The target is the arsenate reductase ArsC from Shewanella: MAAIEQYVELTPDFNVLFLCTHNACRSILAEAIARQLALGLPLTFMSAGSAPSGKVHPMTLKHLQQHGYSTAGLHSKSWEALADFSPDLVITVCDSAAGETCPLWLGNTPKLHWGLPDPSQLNVEDQDVLFFKIIRLLEGRIGALLRVDLKAEPRVLSAALQQIVLAHPLVD

The starting design is a 64-residue minibinder: SPEEEAMRRAEELVREGDDEPLFEHAYELRKRINEVGEGTERARAFLAAIRFLYEGETERLLRQ

In silico complex, binder last:
């Protein structure tokens, strides 16, 4: 009985990787928000960068704290440091529409693009507004993600994931 | 109970369809989660209401 219960507790979660270039702002916001919203659900969220800055941006931490999110354990890291992490879904958050080069995750893992502007490139006044908009957007998108049937057939899963972006566009 | 009221308010807000009050309620519930502790049964009840809010908002947007 006890051994069976331990085995069930060790059943792998559904693994989601948020990916950007620096892993200092947008992908960190996504990881922190997703961790809290998914508490008690069988999902694991991580973030990484293809060229990590090595430090989480101070404004990222400020806005997470102001919105009631834990910042414990957040750090900027390379996707190479996650070599043993096997994502079931990769979500890029780079701003490809603004010409930012997005990292490419190789293989057959489903990929989704949630392009976000980089608030750290703005002056202080504009940063606060954009951080708020990005956090609100991520809350909606992640909330929707948590209700998707992750065991659905790949075509159904892909369609559901694409609907999330359509339902939650970045609004000026 | 506060937990039951949180869900009842969440249901009302989803029916009304106003985004700003919906997100404001979600924020208030996250503050309560911090007060009672993330690992508690009370926090799980508040989280359920938060997830209901975001799912409802997404379903509304998809119907448009």
């Amino acid at each position: 009985m006890a051994a069976i219960e331990q085995y069930v507790e060790l059943t792998p979660d559904f693994n989601v990787l948020f990916l950007c270039t620096h892993n200092a702002c947008r992908s960190i916001l996504a990881e922190a928000i997703a961790r809290q919203l998914a508490l008690g659900l069988p999902l694991t969220f991580m973030s990484a960068g293809s060229a990590p800055s090595g430090k989480v941006h101070p404004m990222t931490l400020k806005h997470l704290q102001q919105h009631g999110y834990s910042t414990a354990g957040l750090h900027s890291k390379s996707w190479e440091a996650l070599a043993d992490f096997s994502p079931d879904l990769v979500i890029t958050v780079c701003d490809s529409a603004a010409g930012e080069t997005c990292p490419l995750w190789l293989g057959n893992t489903p990929k989704l693009h949630w392009g976000l502007p980089d608030p750290s490139q703005l002056n202080v006044e504009d940063q606060d507004v954009l951080f708020f908009k990005i956090i609100r957007l991520l809350e909606g998108r992640i909330g929707a993600l948590l209700r998707v049937d992750l065991k659905a057939e790949p075509r159904v899963l892909s369609a559901a994931l694409q609907q999330i972006v359509l339902a939650h566009p970045l609004v000026d | 109970s506060p937990e039951e009221e949180a869900m009842r308010r969440a249901e009302e807000l989803v029916r009304e369809g106003d985004d700003e009050p919906l997100f404001e309620h979600a924020y208030e519930l996250r503050k309560r989660i911090n007060e009672v502790g993330e690992g508690t049964e009370r926090a799980r009840a508040f989280l359920a209401a938060i997830r209901f809010l975001y799912e409802g908002e997404t379903e509304r947007l998809l119907r448009q």

The binder's second and third helices lie across a mixed surface. The target offers a hydrophobic patch at Leu37, Leu39 and Leu41, exposed backbone around His67 and Gly68, a helix bearing the charged Arg136, Glu139 and Arg147, and a stretch near its C-terminus that includes Ala167 and His168. Every structure and every change in binding described here is computed, and none has been checked by measurement. Each mutant is made from, and compared with, the best design so far, which we call the template.

Binder Glu55, in helix 3, rests against target Arg147 and forms a salt bridge with it. What would you expect Glu55Phe to do to binding, if anything? The prediction is that it weakens it. The mutant has no reliable modelled placement, so we can only infer a cause: a rigid aromatic ring may be too bulky beside that arginine.

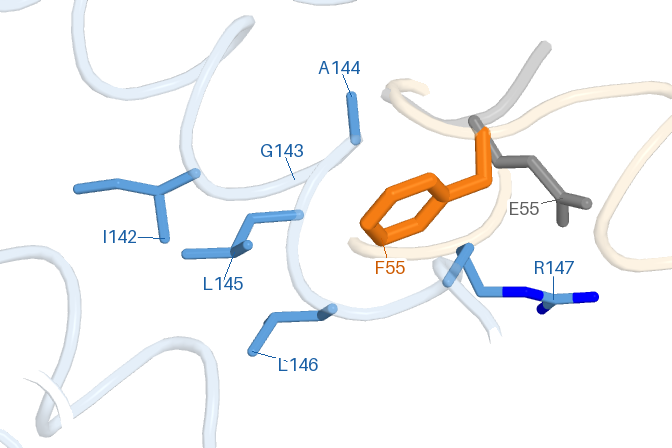
Glu55Phe laid onto the template's pose, with the old side chain in gray, the new one in orange, and target residues Ile142 to Arg147 in blue. The close-ups each come from a single predicted structure, whose polar contacts are dashed; the description keeps to bonds found in a majority of the models.

Binder Leu47, also in helix 3, touches target Leu39. True or false: Leu47His changes binding very little? False; predicted binding deteriorates sharply. No trustworthy complex emerges, but a polar ring plausibly fits poorly against a hydrophobic leucine.

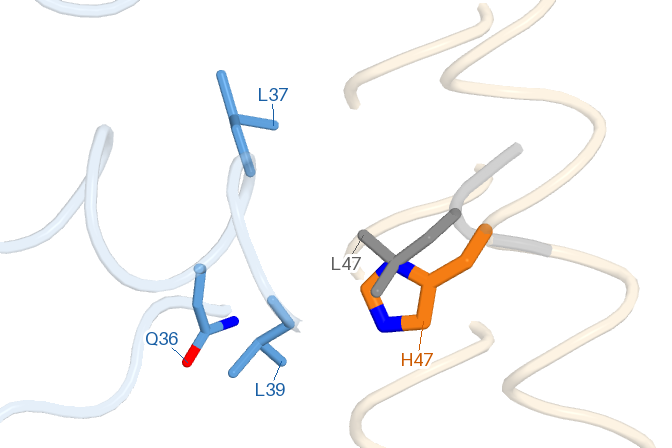
Leu47His beside target Gln36, Leu37 and Leu39.

In helix 2, binder Asn34 hydrogen-bonds to the backbone of target Gly68. Does Asn34Tyr leave binding intact? No, it is predicted to impair it severely. The new contacts are uncertain. A short amide suits a close approach to backbone, and tyrosine probably overshoots that distance.

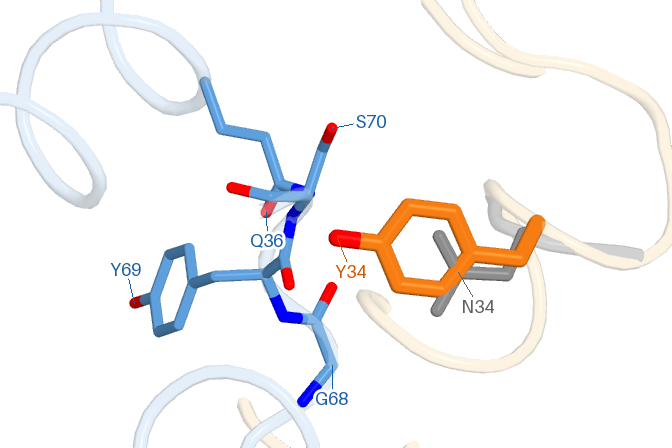
Asn34Tyr laid onto the template's pose, near target Gly68, Tyr69 and Ser70.

Return to binder Leu47 and its contact with target Leu39. How does Leu47Tyr alter the interaction? The computed interaction is greatly diminished, with no dependable arrangement of the two chains. Two different rings have now fared badly here, which suggests that room is limited.

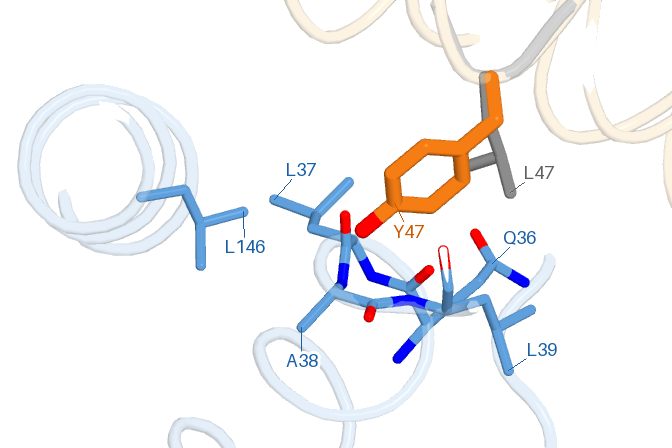
Leu47Tyr laid onto the template's pose, near target Leu37, Leu39 and Leu146.

Binder Thr58, in helix 3, sits against target Ala144 and His168 and hydrogen-bonds to the histidine. Would you class Thr58Gln as affinity-enhancing, affinity-reducing or neutral? Affinity-reducing, by prediction. Its contacts cannot be read with confidence, but glutamine carries its polar group farther out and may not fit where the compact threonine does.

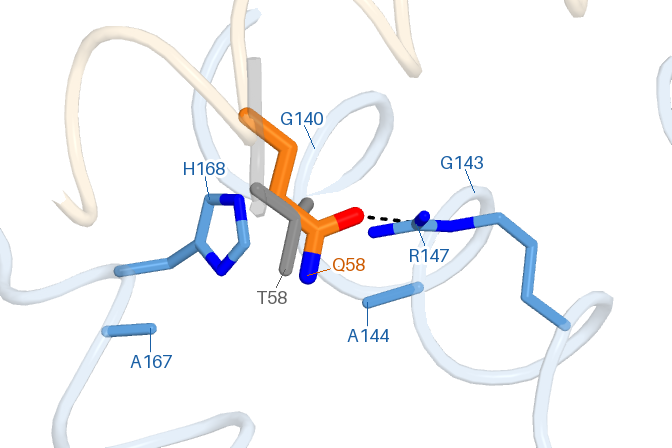
Thr58Gln among target Ala144, Arg147, Ala167 and His168.

Binder Arg44, in helix 3, only grazes target Gly40. What might Arg44Tyr do to the strength of binding? It is expected to weaken it. The model settles on no convincing complex, and so faint an original contact does not explain the loss.

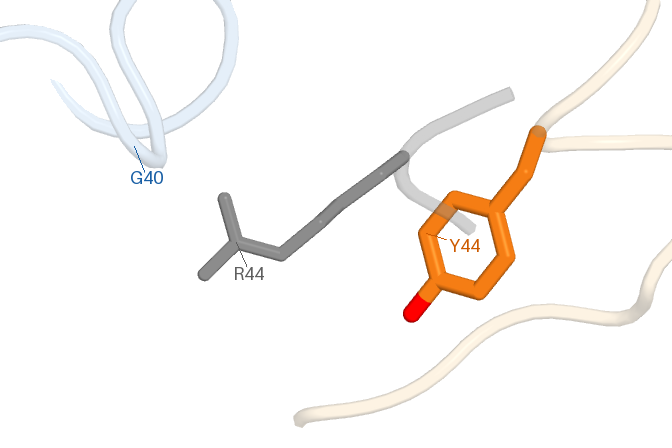
Arg44Tyr laid onto the template's pose, near target Gly40.

Binder Glu38, in the loop between helices 2 and 3, hydrogen-bonds to target Gln36 and leans on target Leu39. Is it true that Glu38Leu makes little difference? No; modelled binding deteriorates greatly. Without a reliable structure, one guess is that a branched, hydrophobic side chain sits awkwardly in this loop.

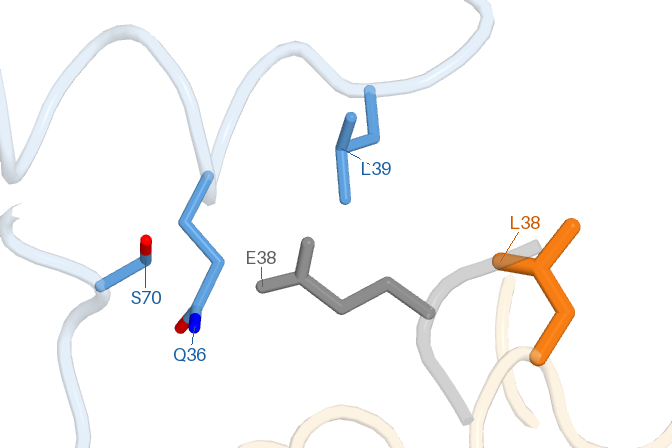
Glu38Leu laid onto the template's pose, near target Gln36, Leu39 and Ser70.

From helix 3, binder Arg51 hydrogen-bonds to the backbone of target Leu37 and Leu39 and lies against target Leu41. Does binding survive Arg51Val unharmed? No, it is predicted to suffer badly, and the binder's position becomes uncertain. Valine has neither arginine's reach nor its side-chain hydrogen-bond donors, so an anchor is probably lost.

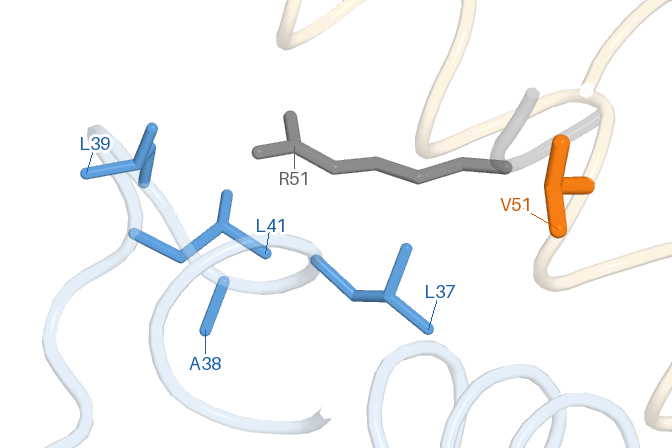
Arg51Val laid onto the template's pose, near target Leu37, Leu39 and Leu41.

Consider again binder Glu55 and its salt bridge to target Arg147. How does Glu55Ala change the interaction? The predicted interaction is greatly enhanced, and this mutant becomes the template. Alanine gives up the salt bridge yet still touches the arginine. Taken with the phenylalanine result, this suggests that smallness matters more here than charge, perhaps because it lets the helix settle closer.

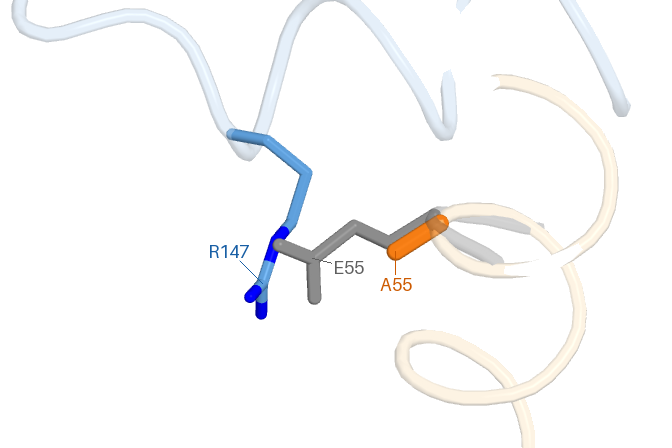
Glu55Ala beside target Arg147.

In this new template, binder Glu38 still bonds to target Gln36 and touches target Leu39. Is Glu38Leu now enhancing, reducing or neutral? Strongly reducing, in predicted affinity, and again without a credible complex. Whatever disfavors leucine in the loop is apparently not relieved by alanine at position 55.

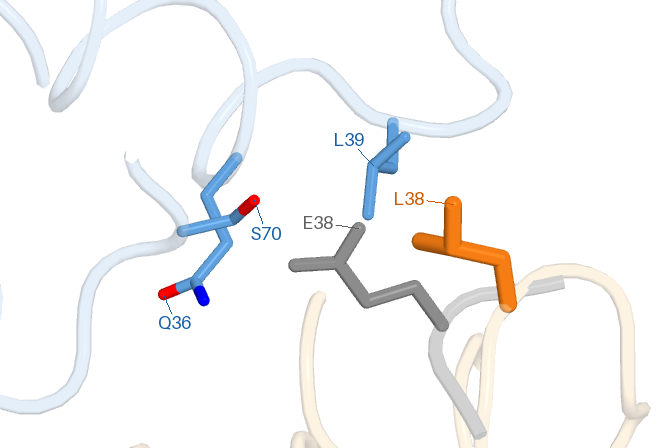
Glu38Leu laid onto the pose of the template, with target Gln36, Leu39 and Ser70.

Binder Arg30, in helix 2, hydrogen-bonds to the target's Gln36, Tyr69 and His67 backbone, and forms a salt bridge with target Glu139. What would you expect of Arg30Pro? Much weaker binding is predicted, with no well-defined placement. Proline cannot supply those side-chain bonds and lacks the backbone NH that a helix uses, so it probably harms both interface and fold.

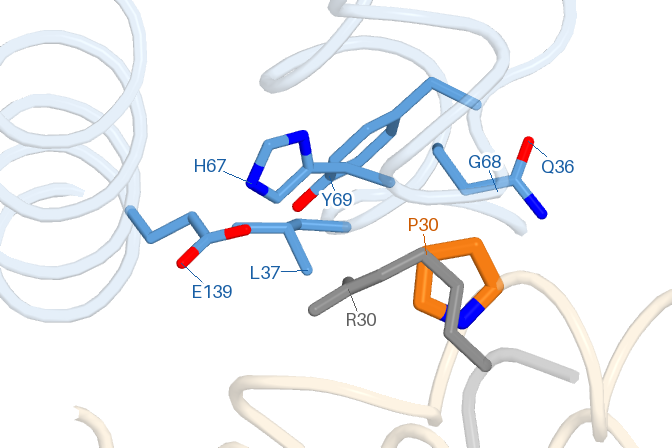
Arg30Pro near target Gln36, His67, Tyr69 and Glu139.

Binder Glu59, in helix 3, makes no lasting contact with the target. True or false: Glu59Asp hardly changes binding? False; predicted binding improves, and the edit joins Glu55Ala in the template. Asp59 forms a salt bridge with target Arg147, which also gains a hydrogen bond to the backbone of binder Ala55. The shorter acid may hold the arginine where it can make both.

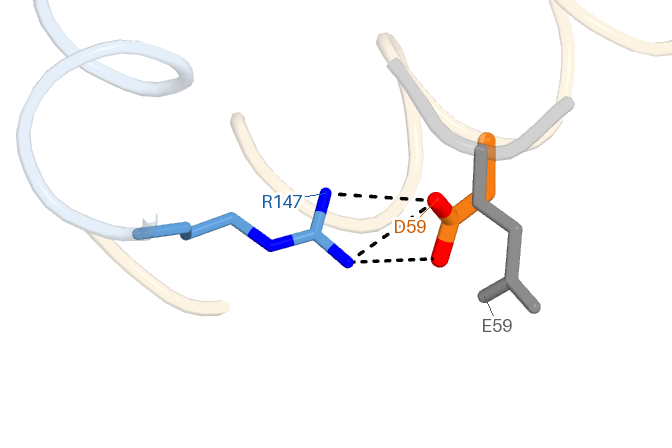
Glu59Asp beside target Arg147.

Binder Leu47 now touches target Leu37 and Leu39. Does Leu47Ala leave binding intact? Yes, and it is predicted to improve it, so this edit is carried forward too. Ala47 keeps the Leu39 contact, while binder Ile33 meets target Gln36 and Leu39, and binder Arg44 settles onto target Gly40. In exchange, binder Glu20 loses its salt bridge to target Arg136, and binder Tyr54 leaves target Leu37. A small side chain seems to let its neighbors approach, consistent with the poor showing of both rings.

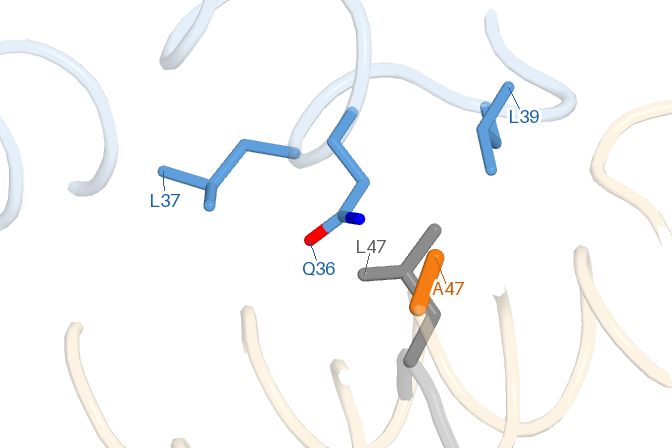
Leu47Ala beside target Gln36, Leu37 and Leu39.

Binder Ala55 touches target Arg147 and hydrogen-bonds to it through the backbone. How does Ala55Tyr affect the interaction? In the model it is greatly diminished. Tyrosine still touches the arginine, but the backbone bond goes. Binder Thr58 also loses its bond to target His168, and binder Leu61 and Leu62 part from target Ala167. Bulk here probably levers the end of helix 3 away.

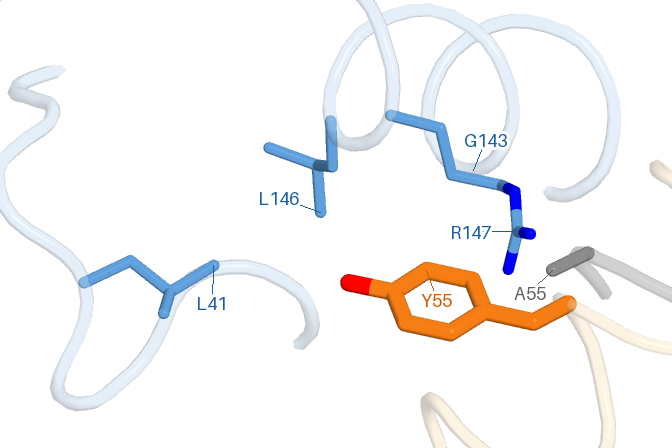
Ala55Tyr near target Leu41, Gly143, Leu146 and Arg147.

Near the end of helix 3, binder Leu61 rests on target Ala167. Does Leu61Phe count as enhancing, reducing or neutral? It reduces computed affinity. The ring keeps Ala167 and reaches target Pro169, but target Arg147 loses its bonds to binder Ala55 and Asp59. Accommodating the ring may shift the helix at the expense of more useful contacts.

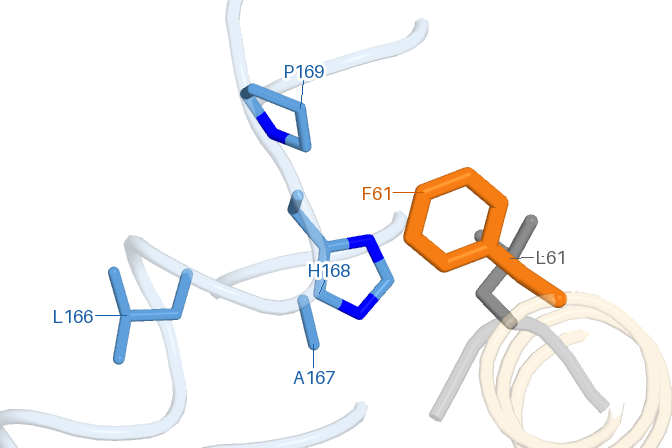
Leu61Phe beside target Ala167, His168 and Pro169.

Binder Glu57, in helix 3, lies against target His168. What, if anything, should Glu57Ala do? It is predicted to weaken binding. Alanine makes no stable target contact, binder Ala55 loses its backbone bond to target Arg147, and binder Arg30 comes near the like-charged target Arg136. Glutamate's contact may help keep the binder aligned.

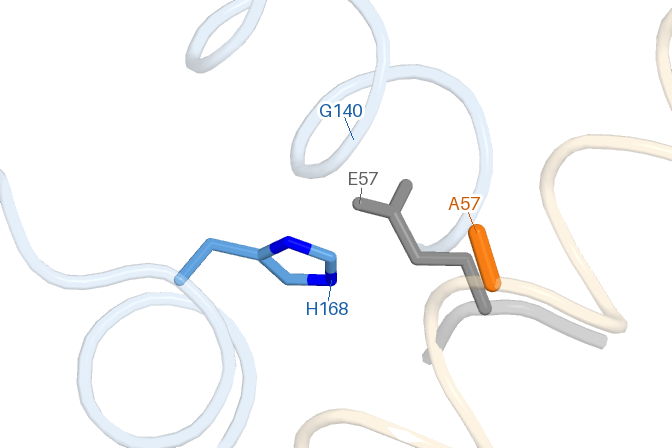
Glu57Ala near target Gly140 and His168.

In the present template, binder Glu38 touches only target Leu39. True or false: Glu38Ala changes binding very little? True; predicted binding is about the same, and the template keeps its glutamate. Alanine preserves the Leu39 contact. The charge therefore looks dispensable here, and leucine's trouble in earlier templates more likely reflects its shape.

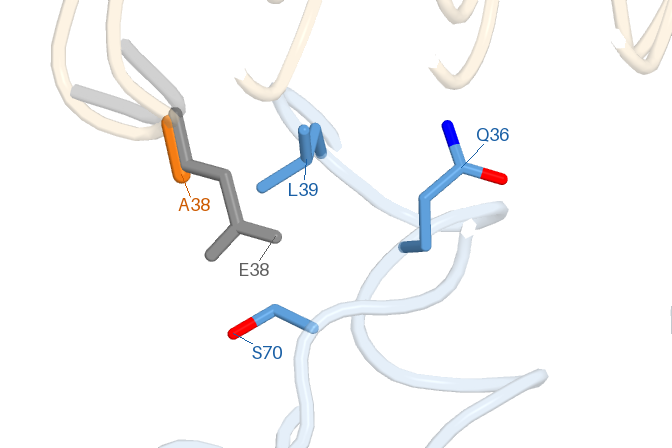
Glu38Ala near target Gln36, Leu39 and Ser70.

Binder Thr58 still hydrogen-bonds to target His168. Is binding preserved with Thr58Arg? No, the prediction is that it is impaired. Arginine both bonds to and lies against the histidine, yet binder Ala55 loses its bond to target Arg147, and binder Leu61 leaves target Ala167. As with glutamine, a longer side chain probably crowds this spot.

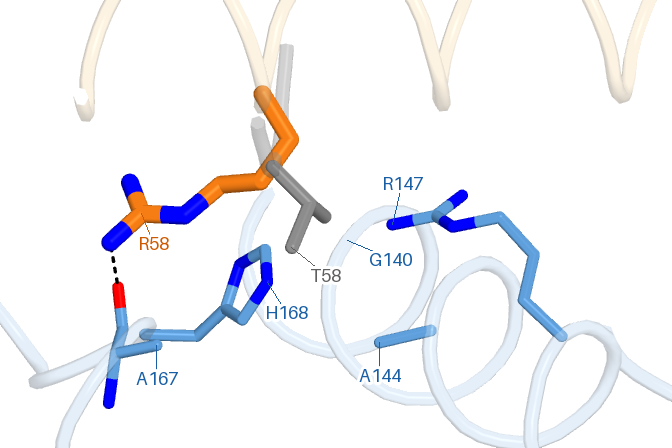
Thr58Arg among target Ala144, Arg147, Ala167 and His168.

Take binder Glu57 again, resting against target His168. How does Glu57Asp alter the interaction? The modelled interaction is diminished. Aspartate loses the histidine contact, the bond from binder Ala55 to target Arg147 disappears, and binder Leu61 comes off target Ala167. Since the charge is unchanged, reach seems to be what both aspartate and alanine lack.

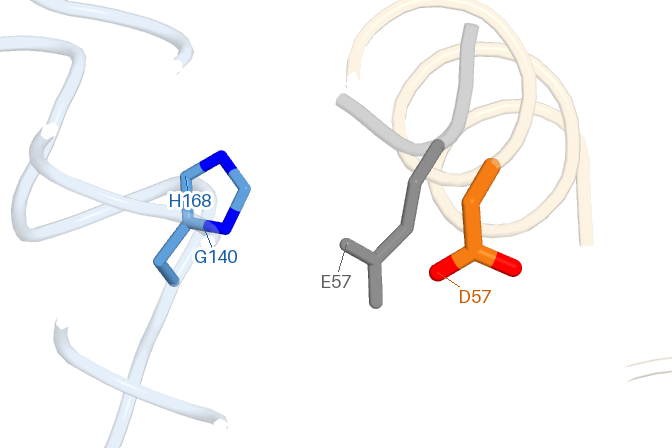
Glu57Asp near target Gly140 and His168.

The best design overall is Leu47Ala + Glu55Ala + Glu59Asp, which has a confidently modelled interface and is predicted to bind far better than the start: SPEEEAMRRAEELVREGDDEPLFEHAYELRKRINEVGEGTERARAFAAAIRFLYAGETDRLLRQ

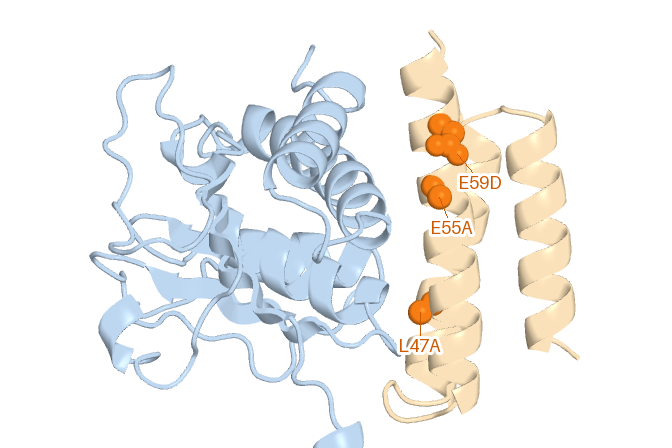
The whole final complex, with the target in pale blue, the binder in pale orange, and the side chains from Leu47Ala + Glu55Ala + Glu59Asp as orange spheres.

So what does this target want from a binder? The predictions favor keeping the polar anchors: binder Arg30 reaching target His67, Tyr69 and Glu139, binder Asn34 on the backbone of target Gly68, and binder Arg51 on the backbone of target Leu37 and Leu39. The binder's aromatic Phe23, Tyr27 and Tyr54 meet target Arg136, His67 and Glu139 respectively, though no mutant tests them.

Along binder helix 3, the predictions favor a close fit: alanine at 47 and 55, a short acid at 59 for target Arg147, a long glutamate at 57 and a compact threonine at 58 for target His168, and leucine at 61 for target Ala167. Binder loop position 38 accepts glutamate or alanine. They disfavor the rings tried at binder positions 34, 44, 47, 55 and 61, long side chains at 58, shorter ones at 51 and 57, leucine at 38 and proline at 30.